Biochemist: An arginine on a strand of our target, ORF45, pairs with two aspartates of the starting antibody Fv.

The target reads: MEYRTKDGDVVDDICYRQYGRSDYALQVYELNPGLAEYGPRLPAGLIIQLPEISKPETPELPKISLFD

The starting Fv reads: VH: EVQLVESGPALVKPTQTLTLTCSFSGFSLSTSIIDISWIRQPPGKALEWLALIDLSEGSDYITYSSSLKTRLTISKDTSKSQVVLTMTNMDPVDTATYYCARLDHLISPNAPPFDLWGRGTLVTVSS VL: QPVLTQPPSASGTPGQRVTISCSGSSSNSGGYPVSWYQQVPGTAPKLLIYGNSNRPSGVPDRFSGSKSATSASLAISGLQSEDEADYYCAALGGGGGSGHVFGGGTKLTVL

The two are predicted to dock like this:
């Protein structure tokens, strides 16, 4: 699923709006190589891929490796 | 062949509205998210970004240069393969070559470059 | 508004290595990925480098890009007379200034 960012977006907040939870943020960074170069607050106009989650289950623990 | 072609008047009088058309061809909108931007360059001066529009069907994403946003309107008609820029209240300082350029998000989803440029069209604003 | 600053000119002799810098203002935009464009006088700009360091097909490998913190750099090794042109960096603007920003350009002279 594709999402065009708004100025000041934070990946955790994007995940919270999309999934009702913020713990998919690592998967977003994994799907979007180079996204971390923009820092925690994103500019407007980026196209990022959001993971498709078929149904809510027990939340996954965050990965210890945030990038790559 | 993949190309962008700018068209519009070569001469505009001060206070008039400029209308420019970017005709695009030779690339698919179904395989990638494509944006079209307008960029201008006064003679002997730097490039200045003006506006951007997402060509995707159903998208209404548009951005304008903050300094010029009150004078600019960008629109698209993908059935005609066209993007249109209007700029109101033209002034002699707006004399420039106007380019349209493509951003292809497939090349770099997070940092798409201006990978394809039209040849430009010179617009002179003079009484 | 976000600003990308380039030296207005650079020069070198054939065979030398020349670098052109691109640095952001103190606000948000200086750390974002940069693209570089070559403009031969009288022609449209041409993409040289995107995402700080990636070369599209057809660009000679003597053109390279790099980035540290808030400054990006275009390097031209083995300088040739046809490299005489204007060079622009560009990036997304941030912090209240949506859209794209070009640097002021650098006129490269080959002596």
């Amino acid at each position: 699923m594709e999402y065009r960012t708004k100025d000041g977006d934070v990946v955790d907040d994007i995940c919270y709006r999309q999934y009702g939870r913020s713990d998919y943020a690592l998967q977003v960074y994994e799907l979007n190589p180079g996204l971390a170069e923009y820092g925690p607050r994103l500019p407007a106009g980026l196209i990022i891929q959001l993971p498709e989650i078929s149904k809510p289950e027990t939340p996954e623990l965050p990965k210890i490796s945030l990038f790559d | 062949e993949v190309q962008l072609v700018e068209s519009g008047p070569a001469l505009v009088k001060p206070t008039q509205t400029l209308t420019l058309t970017c005709s695009f061809s030779g690339f698919s909108l179904s395989t990638s998210i494509i944006d079209i931007s307008w960029i201008r360059q006064p003679p002997g001066k730097a490039l200045e970004w003006l506006a951007l529009i997402d060509l995707s069907e159903g998208s209404d994403y548009i951005t304008y240069s903050s300094s010029l946003k009150t004078r600019l309107t960008i629109s698209k008609d993908t059935s005609k393969s066209q993007v249109v820029l209007t700029m109101t209240n033209m002034d002699p300082v707006d004399t420039a070559t106007y380019y349209c350029a493509r951003l292809d998000h497939l090349i770099s989803p997070n940092a798409p470059p201006f990978d394809l440029w039209g040849r430009g069209t010179l617009v002179t604003v003079s009484s | 508004q976000p600003v990308l600053t380039q030296p207005p000119s650079a020069s070198g002799t054939p065979g030398q290595r020349v670098t052109i810098s691109c640095s952001g203002s103190s606000s948000n935009s200086g750390g974002y990925p940069v693209s570089w464009y070559q403009q031969v006088p009288g022609t449209a700009p041409k993409l040289l480098i995107y995402g700080n360091s990636n070369r599209p097909s057809g660009v000679p490998d003597r053109f390279s890009g790099s980035k540290s913190a808030t400054s990006a750099s275009l390097a031209i090794s083995g300088l040739q007379s046809e490299d005489e042109a204007d060079y622009y960096c560009a990036a997304l603007g941030g912090g209240g200034g949506s859209g794209h920003v070009f640097g002021g350009g650098t006129k490269l002279t080959v002596l």

Structural biologist: That is target R4, held by D35 and D54 of the heavy chain (HC). LC marks the light chain, and numbering runs sequentially along each chain. All structures and effects here come from comparing computer predictions, with nothing measured.

Biochemist: Each step builds on the best design so far, the incumbent. What does HC N110S do in CDR-H3?

Structural biologist: It is predicted to bind more weakly. The asparagine makes a backbone hydrogen bond to target Y38, but the serine variant cannot be placed reliably, so the cause is unclear.

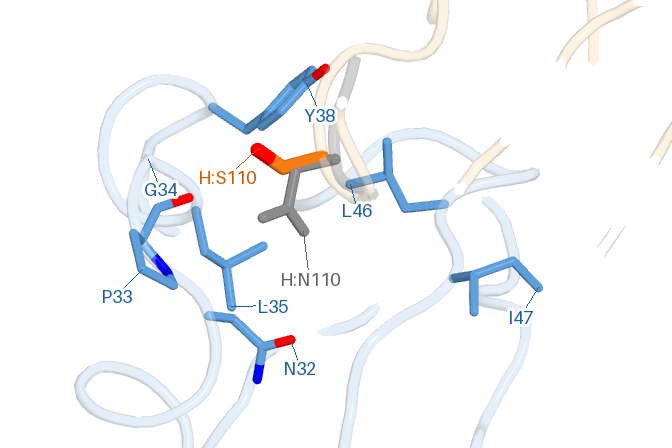
HC N110S is overlaid on the earlier pose, with the old side chain gray, the new one orange and target residues, including N32 and Y38, blue. These views use one predicted model apiece and draw its polar contacts as dashes; the description keeps to bonds found in a majority of the models.

Biochemist: And HC Y61N, in CDR-H2?

Structural biologist: Weaker binding is predicted. The tyrosine lies against target R4 and G45 and hydrogen-bonds to the G45 backbone. Asparagine may be too short for that, though its position is uncertain.

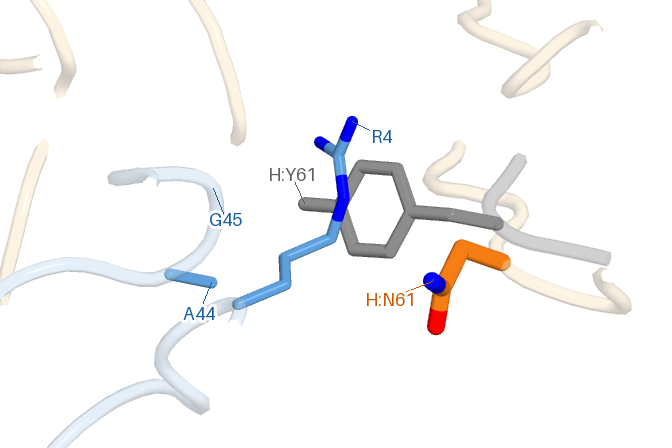
HC Y61N is shown beside target R4, A44 and G45.

Biochemist: What about HC I33M with LC L92S and S98P?

Structural biologist: The trio is expected to bind more weakly. Beforehand, HC I33 touches target E2 and I47, LC L92 meets L46, and LC S98 grazes A44. No dependable arrangement emerges afterward, and no single mutation can be blamed.

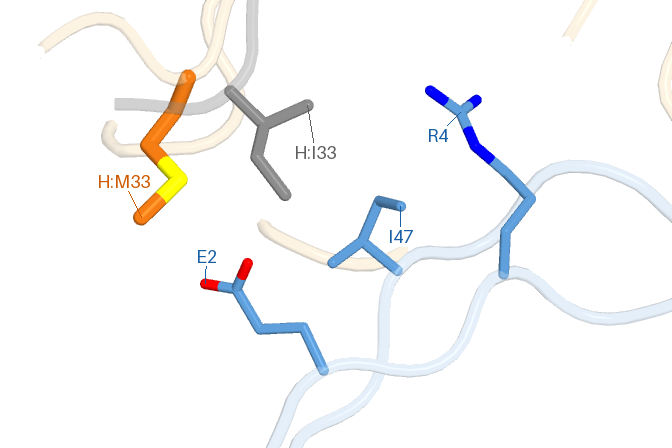
HC I33M is overlaid on the earlier pose near target E2, R4 and I47.

Biochemist: How does HC P113G fare in CDR-H3?

Structural biologist: It is predicted to bind far more tightly and becomes the incumbent. Neither residue touches the target steadily, yet HC N110 now reaches target N32, LC L92 reaches P43, and LC Y32 hydrogen-bonds to the R41 backbone. Replacing rigid proline may let the loop and its neighbours settle.

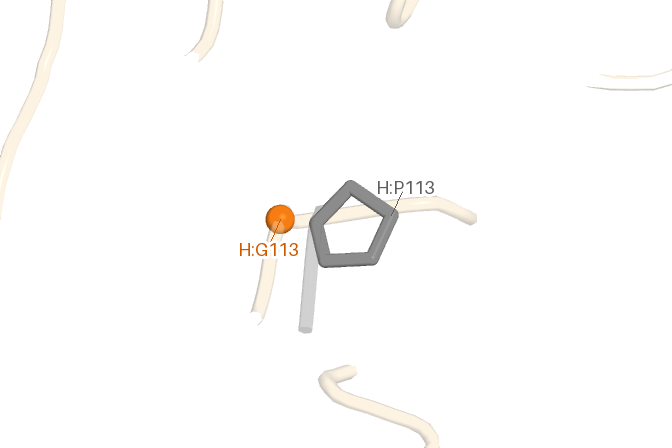
HC P113G appears with no target residue close enough to draw.

Biochemist: What follows from LC L92F, in CDR-L3?

Structural biologist: Predicted binding weakens. Leucine spans target P43 and L46, whereas phenylalanine keeps L46 but trades P43 for G45. The flat ring probably suits this nonpolar patch less well.

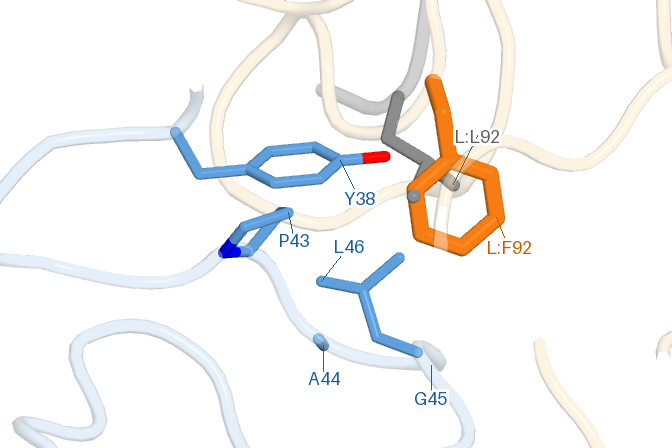
LC L92F is shown with target P43, G45 and L46.

Biochemist: Suppose LC Y32V, P33L and L92K come together?

Structural biologist: That variant is modelled to bind more weakly. Valine keeps target Y38 but loses P43 and the R41 bond, while leucine adds G34. Lysine leaves target P43 for G45 and a hydrogen bond to the A44 backbone. Uncovering P43 may hurt, but contacts shift elsewhere too.

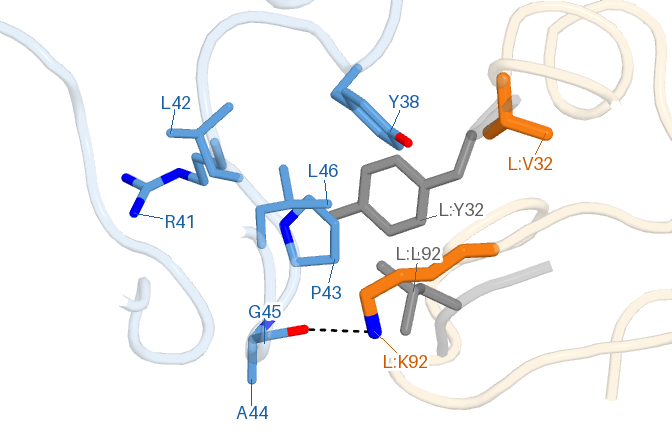
LC L92K and Y32V appear near target Y38, R41, P43 and A44.

Biochemist: What does a charge do, with HC Y61E?

Structural biologist: It is predicted to bind more weakly. Glutamate stays against target R4 and gains a salt bridge to K6, but the G45 hydrogen bond goes, and LC Y32 loses target R41 and P43. The new charge pair apparently cannot compensate.

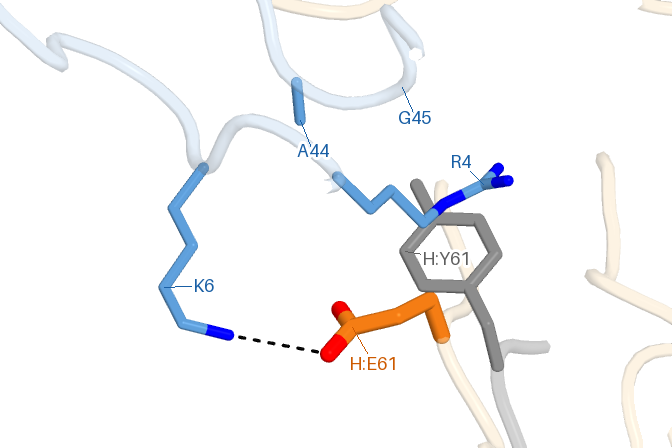
HC Y61E is shown with target R4, K6 and G45.

Biochemist: And HC H105F, N110S and G113N in one step?

Structural biologist: Computed binding is weaker. Phenylalanine rests on target I47 as histidine does, and HC 113 still has no steady contact. Serine keeps the backbone bond to target Y38 but loses N32, and LC Y32 loses its R41 bond. Reduced packing or loop freedom could be responsible.

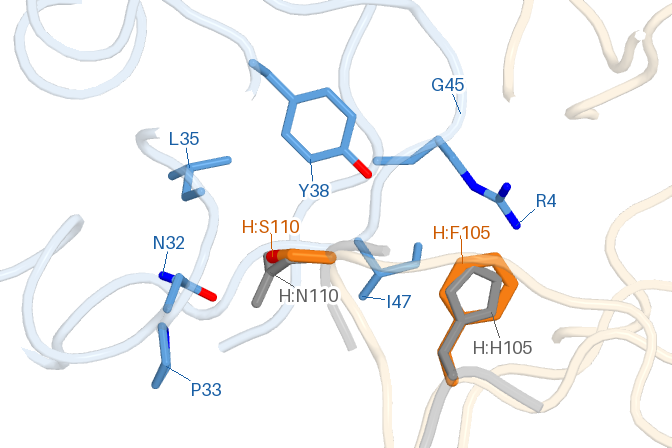
HC N110S and H105F appear with target N32, Y38 and I47.

Biochemist: What about HC N110V?

Structural biologist: This one is predicted to bind more tightly, so it joins HC G113 in the incumbent. Valine retains the backbone bond to target Y38 and exchanges contact with N32 for G34 and Y38. A compact nonpolar group seems to suit this spot, even though LC hydrogen bonds to target R41 and D7 disappear.

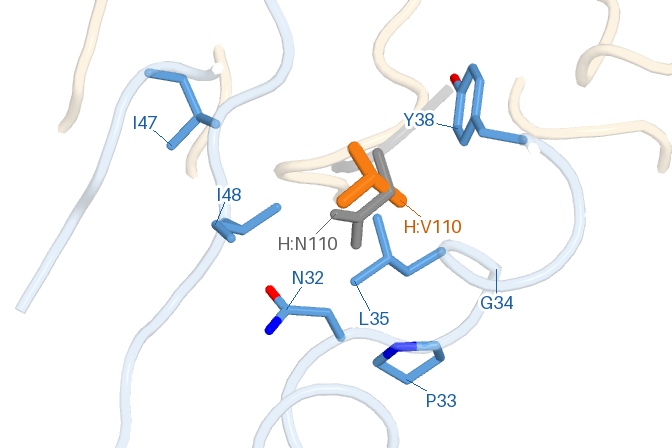
HC N110V is shown among target N32, G34 and Y38.

Biochemist: How does LC G94S fare in CDR-L3?

Structural biologist: Predicted binding is about the same, and the incumbent stays. Neither glycine nor serine has a lasting contact with the target.

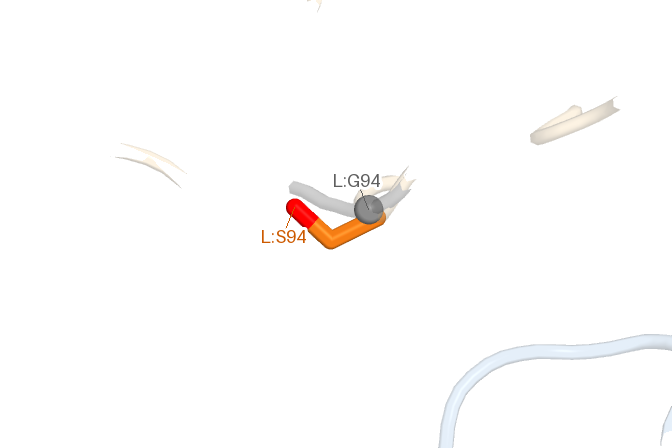
LC G94S appears with no target residue within drawing range.

Biochemist: And LC Y32Q, in CDR-L1?

Structural biologist: The Fv is expected to bind more weakly. Tyrosine covers both target Y38 and P43, while glutamine reaches only Y38, and neighbouring LC P33 slips off target E37. Bridging the two target rings seems to need a broad side chain.

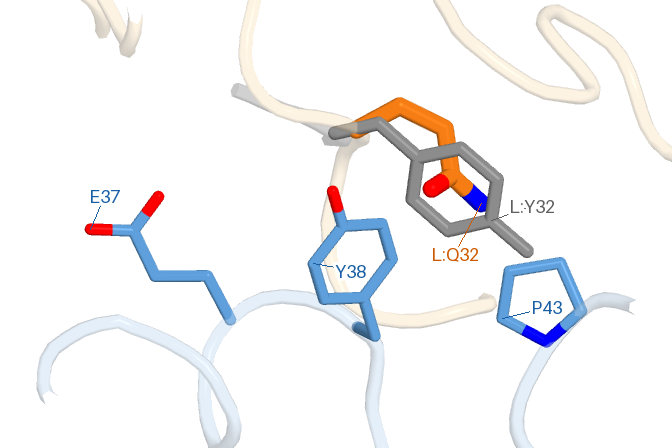
LC Y32Q is shown beside target E37, Y38 and P43.

Biochemist: What happens with HC Y61S?

Structural biologist: It is predicted to bind far more weakly. Serine only brushes target R4 and loses both the packing and the hydrogen bond at G45. Taken with asparagine and glutamate, this suggests that tyrosine's bulk and reach matter.

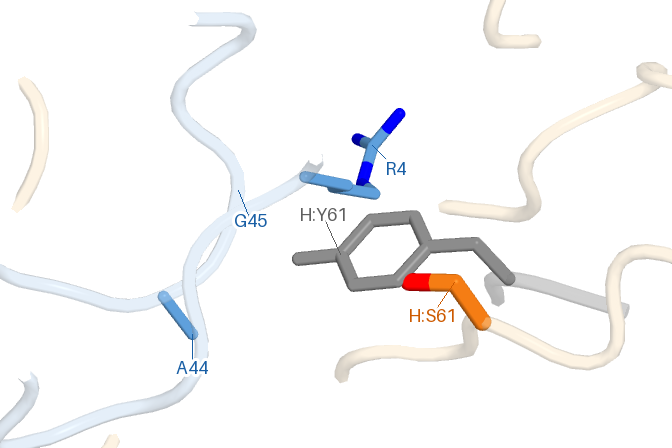
HC Y61S appears with target R4, A44 and G45.

Biochemist: What of HC I107L, V110F and G113P together?

Structural biologist: Much weaker binding is predicted. Of the original three, only valine steadily touches the target, at G34 and Y38, and the variant has no trustworthy placement. Restoring proline plausibly undoes the earlier gain, though phenylalanine may also crowd the site.

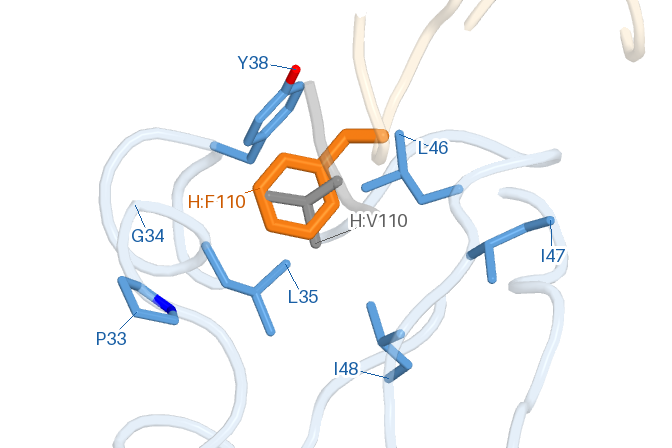
HC V110F is shown near target G34, L35 and Y38.

Biochemist: And HC Y61F with LC Y32D and N52Y?

Structural biologist: The combination is modelled to bind more weakly. Phenylalanine still lies on target R4 and G45 but lacks the hydroxyl for hydrogen bonding. Aspartate only skims target E37 and Y38, perhaps repelled by the glutamate. LC Y52 replaces a hydrogen bond to target E37 with packing, while LC K67 gains a salt bridge there. Their separate effects are unresolved.

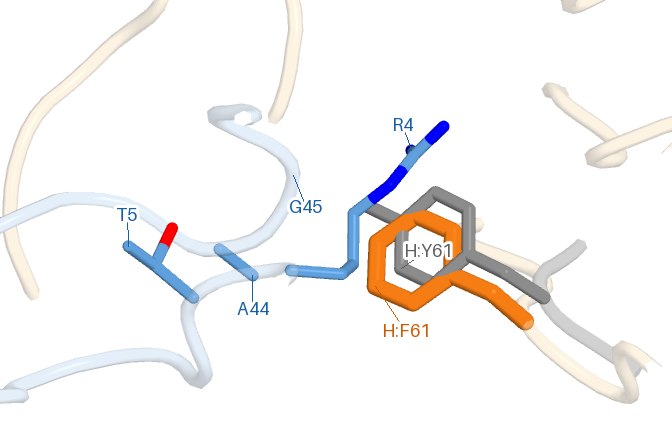
HC Y61F appears beside target R4, A44 and G45.

Biochemist: What does LC G96T do?

Structural biologist: It leaves predicted binding essentially unchanged and is not kept. Either residue in this CDR-L3 position merely grazes target D7.

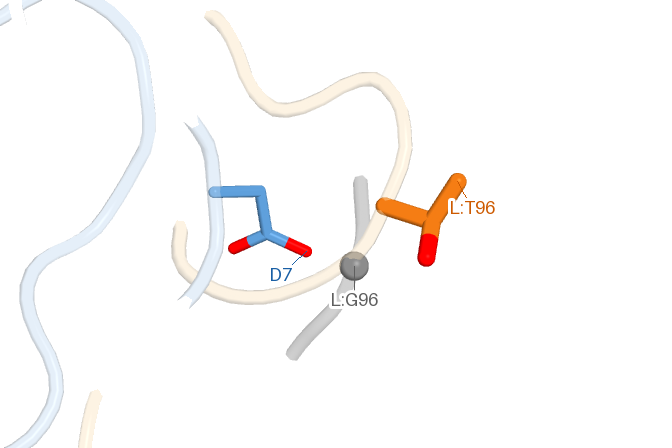
LC G96T is shown with target D7.

Biochemist: How about HC L103I with LC G94S and G96S?

Structural biologist: The variant is predicted to bind more tightly, and all three are kept. HC 103 has no steady target contact either way, LC S94 brushes target D7, and LC S96 drifts from it. Elsewhere, HC P112 gains target L46, LC Y32 regains the R41 bond, and HC V110 shifts its packing from G34 and Y38 toward N32. The benefit looks indirect and cannot be assigned to one mutation.

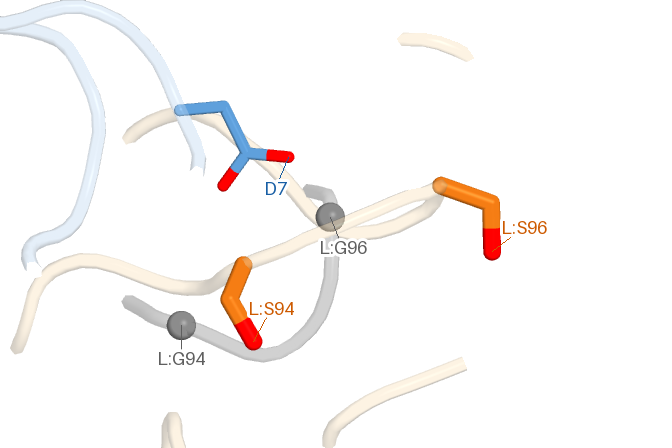
LC G94S and G96S appear near target D7.

Biochemist: Which design comes out best overall?

Structural biologist: The one carrying HC L103I, N110V and P113G with LC G94S and G96S. It is predicted to bind far more tightly than the start, with a confidently modelled interface.

Its sequence is: VH: EVQLVESGPALVKPTQTLTLTCSFSGFSLSTSIIDISWIRQPPGKALEWLALIDLSEGSDYITYSSSLKTRLTISKDTSKSQVVLTMTNMDPVDTATYYCARIDHLISPVAPGFDLWGRGTLVTVSS VL: QPVLTQPPSASGTPGQRVTISCSGSSSNSGGYPVSWYQQVPGTAPKLLIYGNSNRPSGVPDRFSGSKSATSASLAISGLQSEDEADYYCAALGSGSGSGHVFGGGTKLTVL

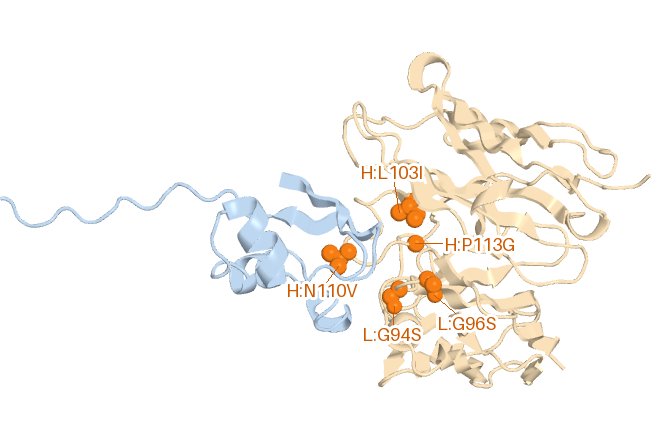
The whole final complex shows the target in pale blue, the binder in pale orange and the side chains that differ from the start as orange spheres.

Biochemist: So what does this target want from a binder?

Structural biologist: The predictions favor two tyrosines: HC Y61 against target R4 and G45, and LC Y32 across target Y38 and P43, each also hydrogen-bonding to the target backbone. They favor leucine at LC 92 over target P43 and L46, compact nonpolar valine at HC 110, and flexible glycine at HC 113, despite its lack of steady contact.

The best design also retains HC D35 and D54 around target R4, HC I33 and H105 on target I47, and LC P33 and N52 at target E37, although no step tests any of these alone. The predictions argue against smaller polar replacements for either tyrosine, phenylalanine at LC 92, serine at HC 110 and proline at HC 113.